# Reading a minibinder's interface with a GNAT acetyltransferase

A loop phenylalanine stands out on this target, a GNAT family acetyltransferase from Actinomycetes: two helices of our 71-residue starting binder meet against this one residue. All structures and binding effects here are computed rather than measured, and may be mistaken.

Target sequence: MNPYTVVTAAPHHLEGARKVMLDTFYREFGYGYQPAWHWDVVDLEATYLLTARHTLIVALHGEEVVGTTAVRAGGPKSPPHPEWLARLYPDDSTAQLFRVYVAPAHRRHGLAREMVRRATRFVAGRYRSLYLHTDTRVPGAEAFWRSLAEPVYDARDGDPGRFQTLHLEIALPSAGQPQHERDGHERDRRPHRPPAGSGPVPQHRPAQRP

Starting binder: SVLGRRPVNPEHQDLVAEALEKVKDEMSEDKIREITREYLKDKLSPEDVEVVVEAVVRIIPAQGSLYIDDD

Predicted structure:
């Protein structure tokens, strides 16, 4: 008997989802809610339920929300990144994962993987690419994301006092036009061929993340 | 993650929030540090300026897809 359910958020889940997000901000960052950065948390319904290009997924333990995963339209905005990365993931065809959180007492039950799978199904057929970034100073984050995604840019410089960001892409089963179609995306799966020769990006042909 | 591993000074809360607003579109970590220091230099001691700068630069990269210990 599995006590967990992973679903797309309904209006009655939103207070619980907000609590998971705010608790995570305080626990991991120390200063909690930051208005310029967490504006979606104030208005989860408008951001995720009333915006067709977005979705919020929750993990439930019984009726309690214990995990979140959010999808918003758009490519990289923050943290600092080179302009070529933003061009690789243009806003009109890129989805981004945000707020992939699981409450500490409910970790190690596969919830984040299940939420990300559901997010990937939502993204497939709606967007060309699914992008994310993660802070590799957060314990367990790098290993988790490398198991689900391909690195596309490693911004780390080895100094733990500076940003240690890894940028990744999740392969989509059949990315393409809004209407979902398998196949015919093989060349775009290697999202754009990077310029032939030695790009600074990871090479993408067959395995280019994508 | 370890709860509470960064000291939190409630008196700095608004300064951290304002600094984050000023640098939200900045694409250089060096500029993020510079702008934050310039904002704070006449508001805090030099030591406390650095405390807030470090808070800002630790918050920014953690905004995206974050902590998962799900394996």
């Amino acid at each position: 008997m599995n006590p967990y359910t992973v679903v797309t958020a309904a209006p009655h889940h939103l207070e619980g989802a907000r609590k998971v997000m705010l608790d995570t901000f305080y626990r991991e960052f120390g200063y909690g809610y930051q208005p310029a950065w967490h504006w979606d948390v104030v208005d989860l319904e408008a951001t995720y339920l009333l915006t067709a290009r977005h979705t919020l997924i929750v993990a439930l333990h019984g009726e309690e929300v214990v995990g979140t995963t959010a999808v918003r339209a758009g490519g990289p905005k923050s943290p600092p990144h080179p302009e070529w990365l933003a061009r690789l993931y243009p806003d009109d065809s890129t989805a981004q994962l945000f707020r992939v959180y699981v409450a500490p007492a409910h970790r190690r039950h596969g919830l984040a993987r299940e939420m990300v799978r559901r997010a990937t199904r939502f993204v497939a057929g709606r967007y060309r690419s699914l992008y994310l970034h993660t802070d590799t100073r957060v314990p367990g984050a790098e290993a988790f994301w490398r198991s689900l995604a391909e690195p596309v840019y490693d911004a780390r410089d080895g100094d733990p006092g500076r940003f240690q960001t890894l940028h990744l892409e999740i392969a989509l089963p059949s990315a393409g036009q809004p209407q979902h179609e398998r196949d015919g995306h093989e060349r775009d799966r290697r999202p754009h061929r990077p310029p032939a020769g030695s790009g600074p990006v990871p090479q993408h042909r067959p395995a280019q993340r994508p | 993650s370890v709860l509470g591993r960064r000291p939190v000074n409630p008196e700095h809360q608004d300064l951290v929030a304002e600094a984050l607003e000023k640098v939200k579109d900045e694409m250089s970590e060096d500029k993020i540090r510079e702008i934050t220091r310039e904002y704070l230099k006449d508001k805090l001691s030099p030591e406390d300026v650095e405390v807030v700068v470090e808070a800002v630069v630790r918050i920014i990269p953690a905004q995206g897809s974050l902590y998962i210990d799900d394996d």

That phenylalanine is target Phe163. Each mutant is built on the template, the best binder so far.

## 1. Aspartate in place of Glu29

Can this mutant out-bind the template?

Prediction: No, it falls far short.

In the binder's second helix, Glu29 forms a salt bridge with target Arg162 and hydrogen-bonds to the backbone of Phe163. With aspartate, no reliable complex emerges. The charge is unchanged, so reach probably matters.

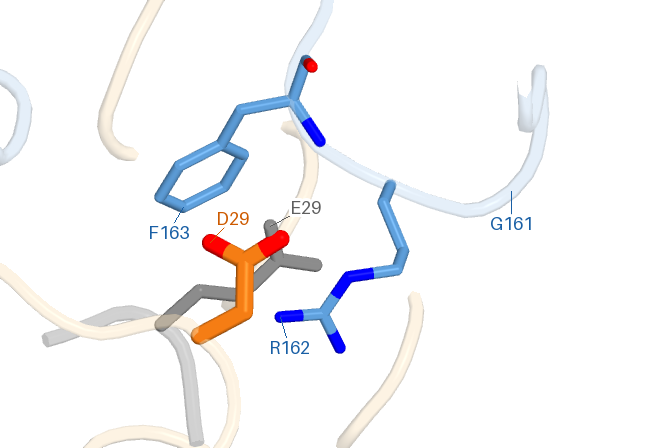
Aspartate (orange) in place of Glu29 (gray), overlaid on the template's pose beside target Arg162 and Phe163 (blue). In every panel, a dashed line is a polar contact in that particular model; the description keeps to bonds found in a majority of the models.

## 2. Valine in place of Ala62

What verdict describes the effect on binding?

Prediction: None.

Both side chains rest against target Phe29 from the third helix. Valine's extra methyl groups find no new partner, and alanine stays.

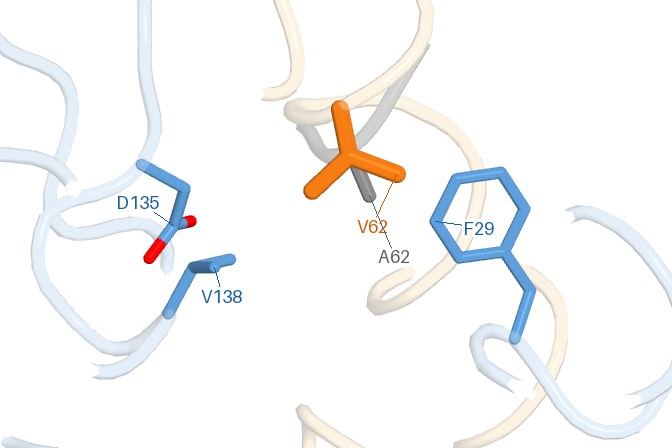
Valine in place of Ala62, with target Phe29, Asp135 and Val138.

## 3. Arginine in place of Glu29, isoleucine in place of Leu66

Would these substitutions strengthen the binder's grip?

Prediction: No, they weaken it greatly.

The template's strand residue Leu66 touches target Phe29, but the mutant cannot be placed with confidence. A positive charge facing target Arg162 is a plausible culprit, though the two substitutions cannot be separated.

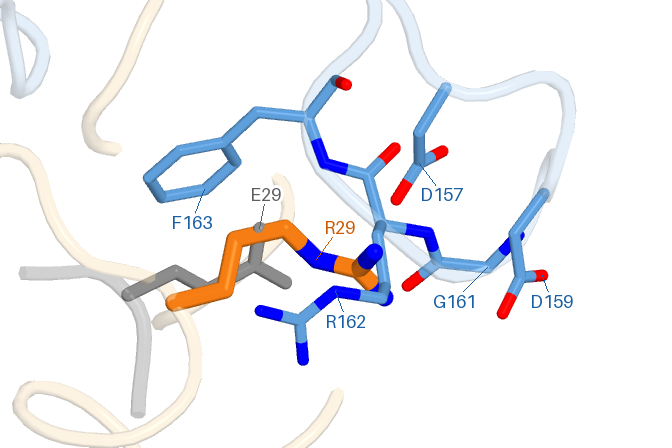
Arginine in place of Glu29, overlaid on the template's pose near target Gly161, Arg162 and Phe163.

## 4. Phenylalanine in place of Pro61, asparagine in place of Gly64

Is this mutant expected to bind more strongly?

Prediction: Yes, it appears to.

In the third helix, Pro61 touches target Asp135 and Phe163. Phenylalanine lies against target Pro79, Pro80 and Phe163, rings well suited to aromatic packing. In the following loop, Gly64 hydrogen-bonds to target Arg99 and His133, whereas asparagine bonds to Leu97, Arg99 and Thr134 and touches Phe98. Either substitution could explain the gain, and both enter the template.

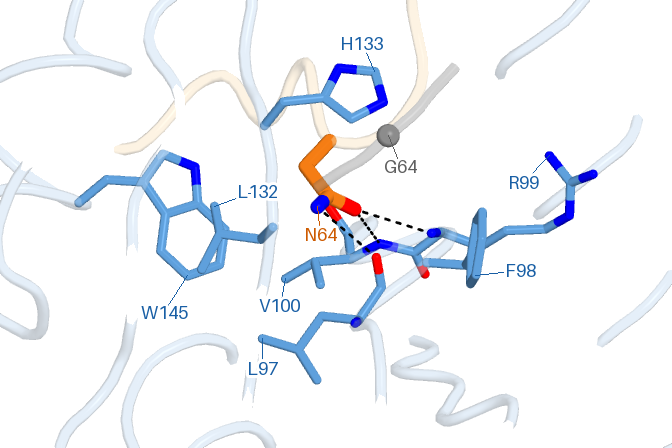
Asparagine in place of Gly64, with the old binder overlaid on the new pose near target Leu97, Phe98 and Arg99.

## 5. Proline in place of Glu29

Can proline here beat the template?

Prediction: No, it falls short.

Proline still touches target Phe163, but loses the hydrogen bond to its backbone and the contact with Arg162, and the binder shifts. Packing alone seems unable to replace glutamate's polar tip.

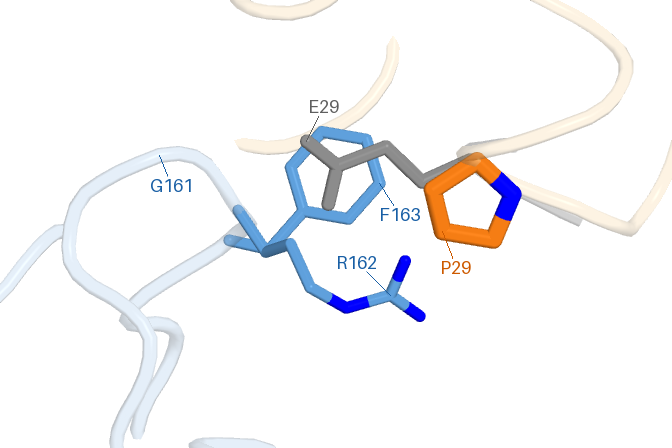
Proline in place of Glu29, with target Gly161, Arg162 and Phe163.

## 6. Leucine in place of Arg58

What is the consequence for binding?

Prediction: Improvement.

Arg58, in the third helix, hydrogen-bonds to the backbone of target Phe29 but sits near the positive Arg137. Leucine gives up that bond and keeps the packing against target Tyr31 and Phe163. Relief from repulsion probably outweighs the loss. Leu58 joins the template.

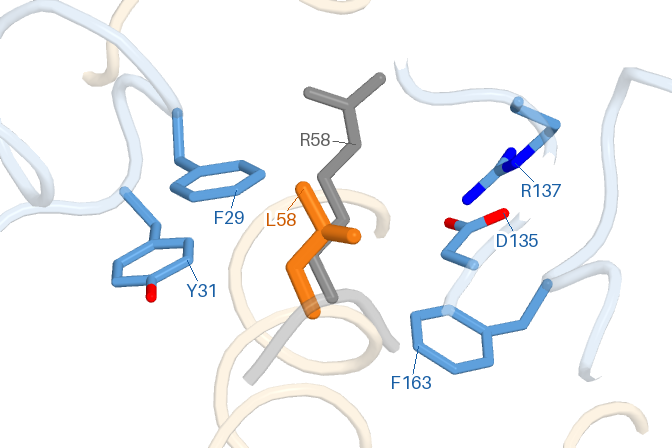
Leucine in place of Arg58, with target Tyr31, Arg137 and Phe163.

## 7. Lysine in place of Pro7

Would this substitution tighten the binder's hold?

Prediction: No, binding stays roughly where it is.

Loop residue Pro7 touches target Gly30. Lysine also reaches target Arg27, but meeting another positive side chain may offer little. Proline stays.

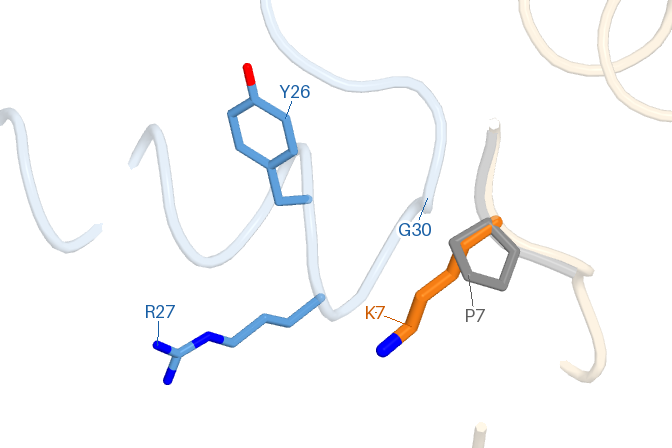
Lysine in place of Pro7, with target Tyr26, Arg27 and Gly30.

## 8. Arginine in place of Ala62

Is stronger binding predicted for this mutant?

Prediction: No, it appears comparable.

Ala62 now only grazes target Tyr31 and Phe163. Arginine's backbone hydrogen-bonds to target His133, while its charge approaches target Arg72. These effects may cancel, and the template stands.

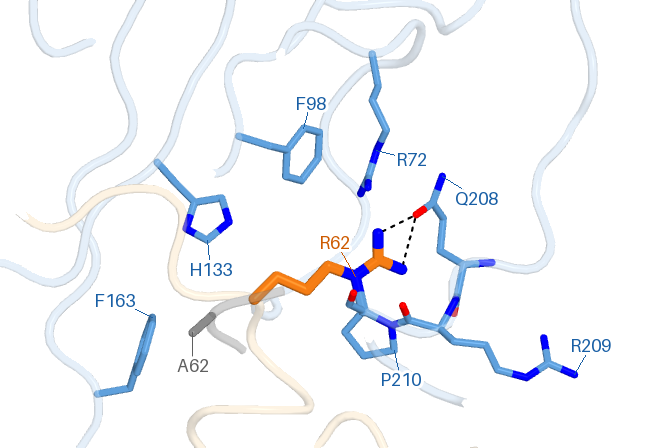
Arginine in place of Ala62, with target Arg72, His133 and Phe163.

## 9. Tyrosine in place of Asp25

Can this mutant outdo the template?

Prediction: No, it ties.

Loop residue Asp25 has no steady partner, and tyrosine merely brushes target Arg209. The ring apparently finds too little surface to cover, and it is not kept.

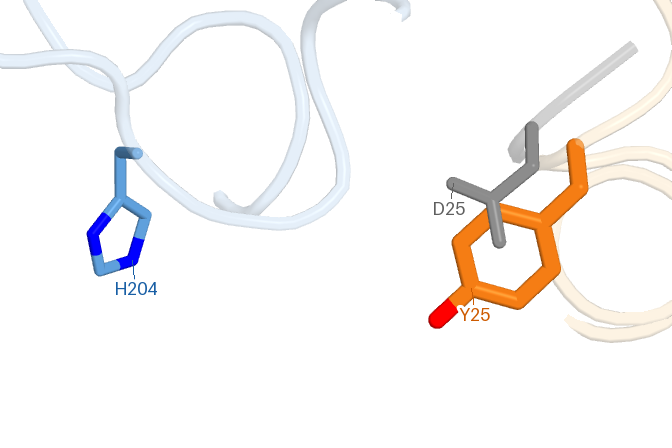
Tyrosine in place of Asp25, with target His204.

## 10. Methionine in place of Lys24

Which word sums up the change in binding?

Prediction: Decline, and a steep one.

Loop residue Lys24 only skims target Trp37, yet the mutant has no dependable bound arrangement. So slight a contact does not explain the loss.

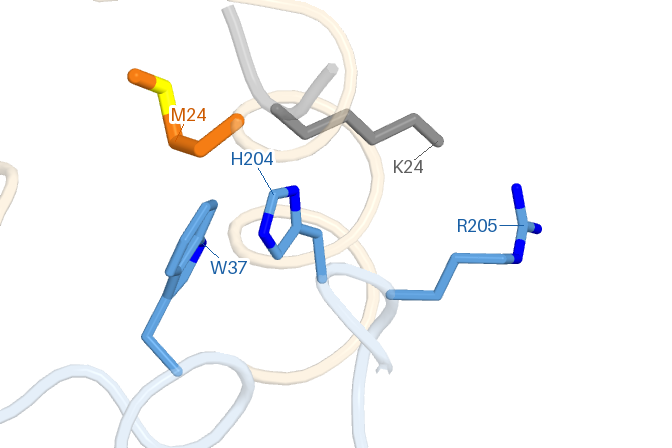
Methionine in place of Lys24, overlaid on the template's pose near target Trp37, His204 and Arg205.

## 11. Threonine in place of Glu29, valine in place of Ile68

Would this pair give a firmer grip?

Prediction: No, a far weaker one.

Threonine loses glutamate's contacts with target Arg162 and Phe163, hardly reaching Gly161. In the strand, Ile68 touches target Glu28 and Phe29, while valine meets Val100, Phe144 and Trp145. Earlier mutants cast suspicion on threonine, but valine may contribute.

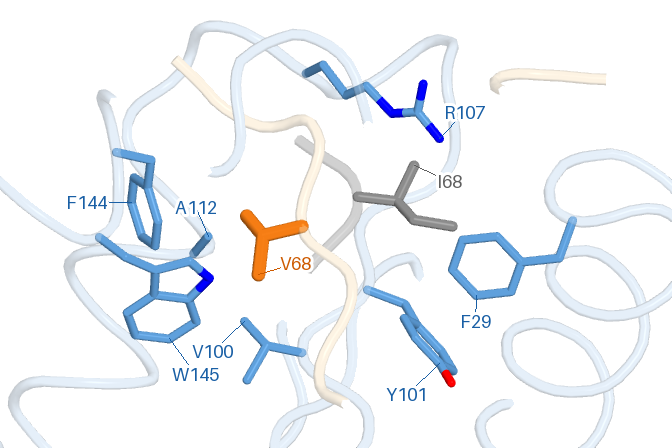
Valine in place of Ile68, with target Phe29, Val100, Phe144 and Trp145.

## 12. Proline in place of Leu20

Should we expect this mutant to bind more strongly?

Prediction: No, it appears to bind much more weakly.

Leu20 rests on target Gln34 and Trp37 from the first helix. With proline, no convincing complex forms. Lacking a backbone amide hydrogen, proline probably disturbs the helix as well as removing leucine's packing.

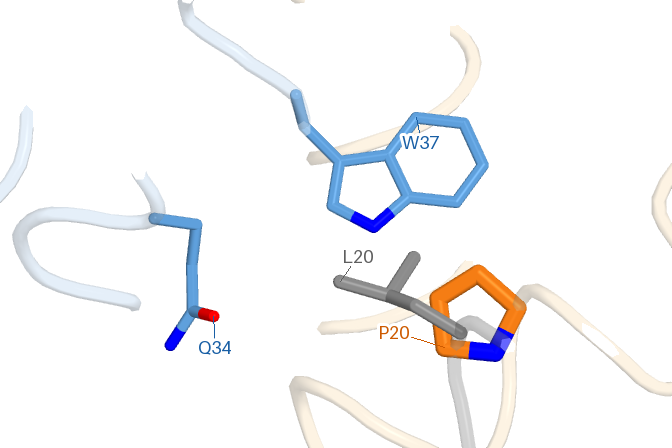
Proline in place of Leu20, with target Gln34 and Trp37.

## 13. Leucine in place of Val8, tryptophan in place of Phe61

Can this mutant out-bind the template?

Prediction: No, it trails far behind.

Leucine keeps the loop's backbone hydrogen bond to target Gly30 and adds contact with Tyr31. Tryptophan keeps phenylalanine's partners. Elsewhere, contacts slip, including binder Val2 on target Phe29 and binder Asn64 on target His133. Added bulk may disturb the fit, but the contacts do not clearly explain so large a drop or single out either substitution.

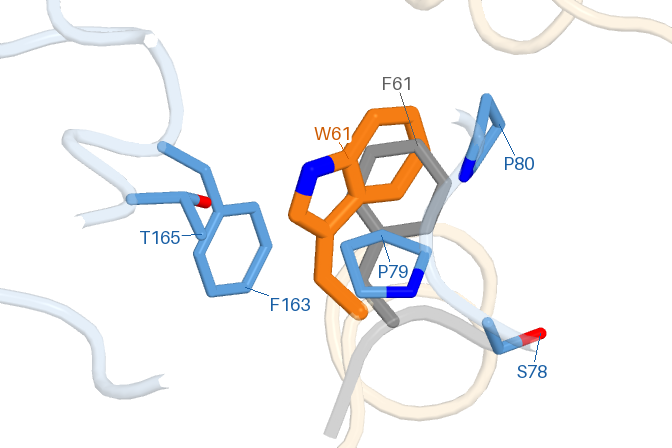
Tryptophan in place of Phe61, with target Pro79, Pro80 and Phe163.

## 14. Proline in place of Phe61, glycine in place of Asn64

What is the verdict on binding?

Prediction: Decline.

Both positions return to their starting residues. Proline touches target Pro79 and Phe163 but misses Pro80. Asn64 in this template hydrogen-bonds to the backbone of target Ser78 and lies against Phe98 and His133, whereas glycine makes only faint contacts. Either loss could matter.

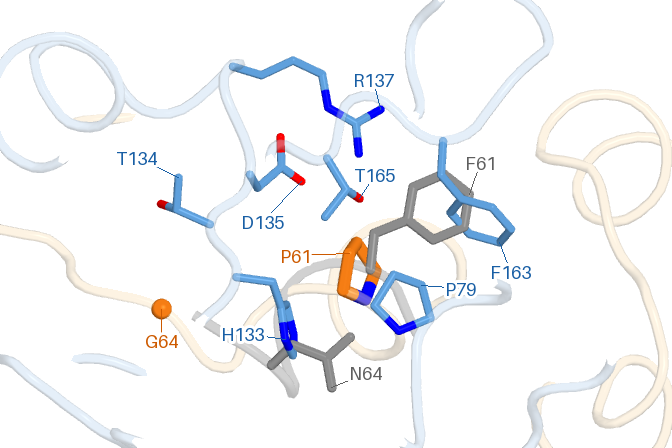
Proline in place of Phe61 and glycine in place of Asn64, with the old binder overlaid on the new pose near target Pro79, His133 and Phe163.

## 15. Glutamine in place of Ala55, tryptophan in place of Tyr67

Would these substitutions strengthen binding?

Prediction: No, they weaken it.

Position 55, in the third helix, touches target Tyr31 either way. Strand residue Tyr67 nestles against target Ala112, Phe144 and Trp145, while tryptophan lies on Val138 and Pro139. Leaving that aromatic cluster may be the cost, though glutamine could share the blame.

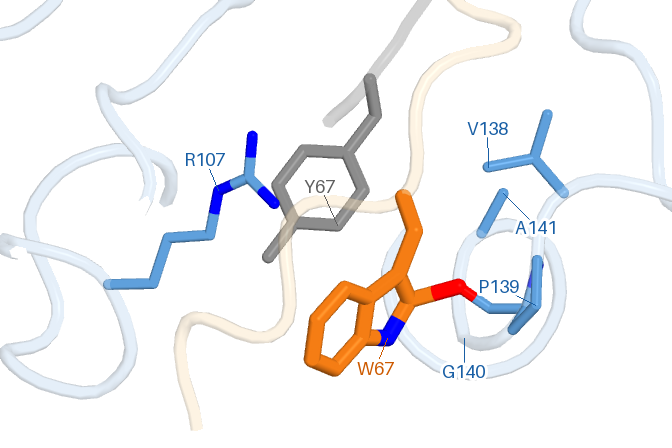
Tryptophan in place of Tyr67, with the old binder overlaid on the new pose near target Val138 and Pro139.

## 16. Tyrosine in place of Phe61, glycine in place of Asn64

Is this mutant predicted to bind more tightly?

Prediction: No, it appears comparable.

Tyrosine keeps the contacts with target Pro79, Pro80 and Phe163, and glycine trades asparagine's contacts for a backbone hydrogen bond to target His133. The template stands. This mutant differs from mutant 14 only at position 61, suggesting that the aromatic ring matters more than Asn64.

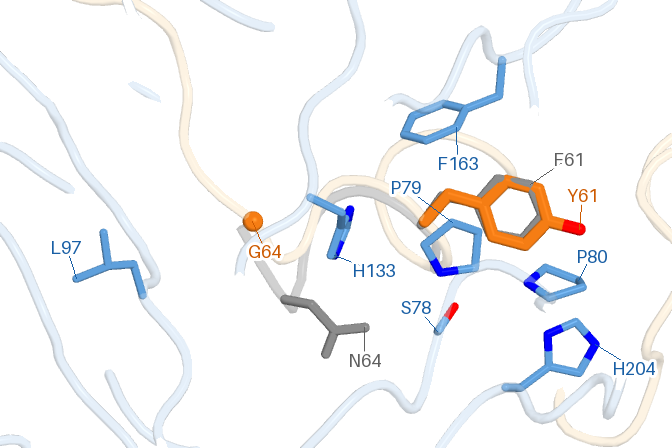
Tyrosine in place of Phe61 and glycine in place of Asn64, with target Pro79, Pro80, His133 and Phe163.

## What this target wants

The best design carries Leu58, Phe61 and Asn64, and is predicted to bind far better than the start.

Final binder: SVLGRRPVNPEHQDLVAEALEKVKDEMSEDKIREITREYLKDKLSPEDVEVVVEAVVLIIFAQNSLYIDDD

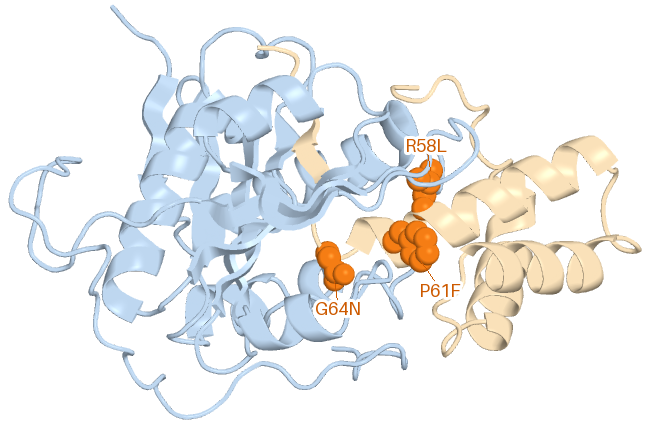
The final complex, with the target pale blue, the binder pale orange and the substituted side chains as orange spheres.

The predictions favor a binder that surrounds target Phe163. That means phenylalanine or perhaps tyrosine at binder position 61, reaching target Pro79 and Pro80, and an uncharged, hydrophobic leucine at 58, near target Tyr31 and Arg137. At 29 they favor glutamate, which reaches the backbone of target Phe163; every mutant replacing it fares worse.

They also favor keeping binder Leu20 against target Trp37 and, for unclear reasons, binder Lys24. Less certainly, they favor Tyr67 against target Phe144 and Trp145. Binder position 64 appears to accept asparagine or glycine when 61 is phenylalanine or tyrosine respectively, and the substitutions tried at 7, 25 and 62 make little difference.

The predictions argue against a positive charge at 58 and against proline at helical positions 20 and 29. Tryptophan at 61 or 67 also deserves caution, although each appears only alongside another substitution.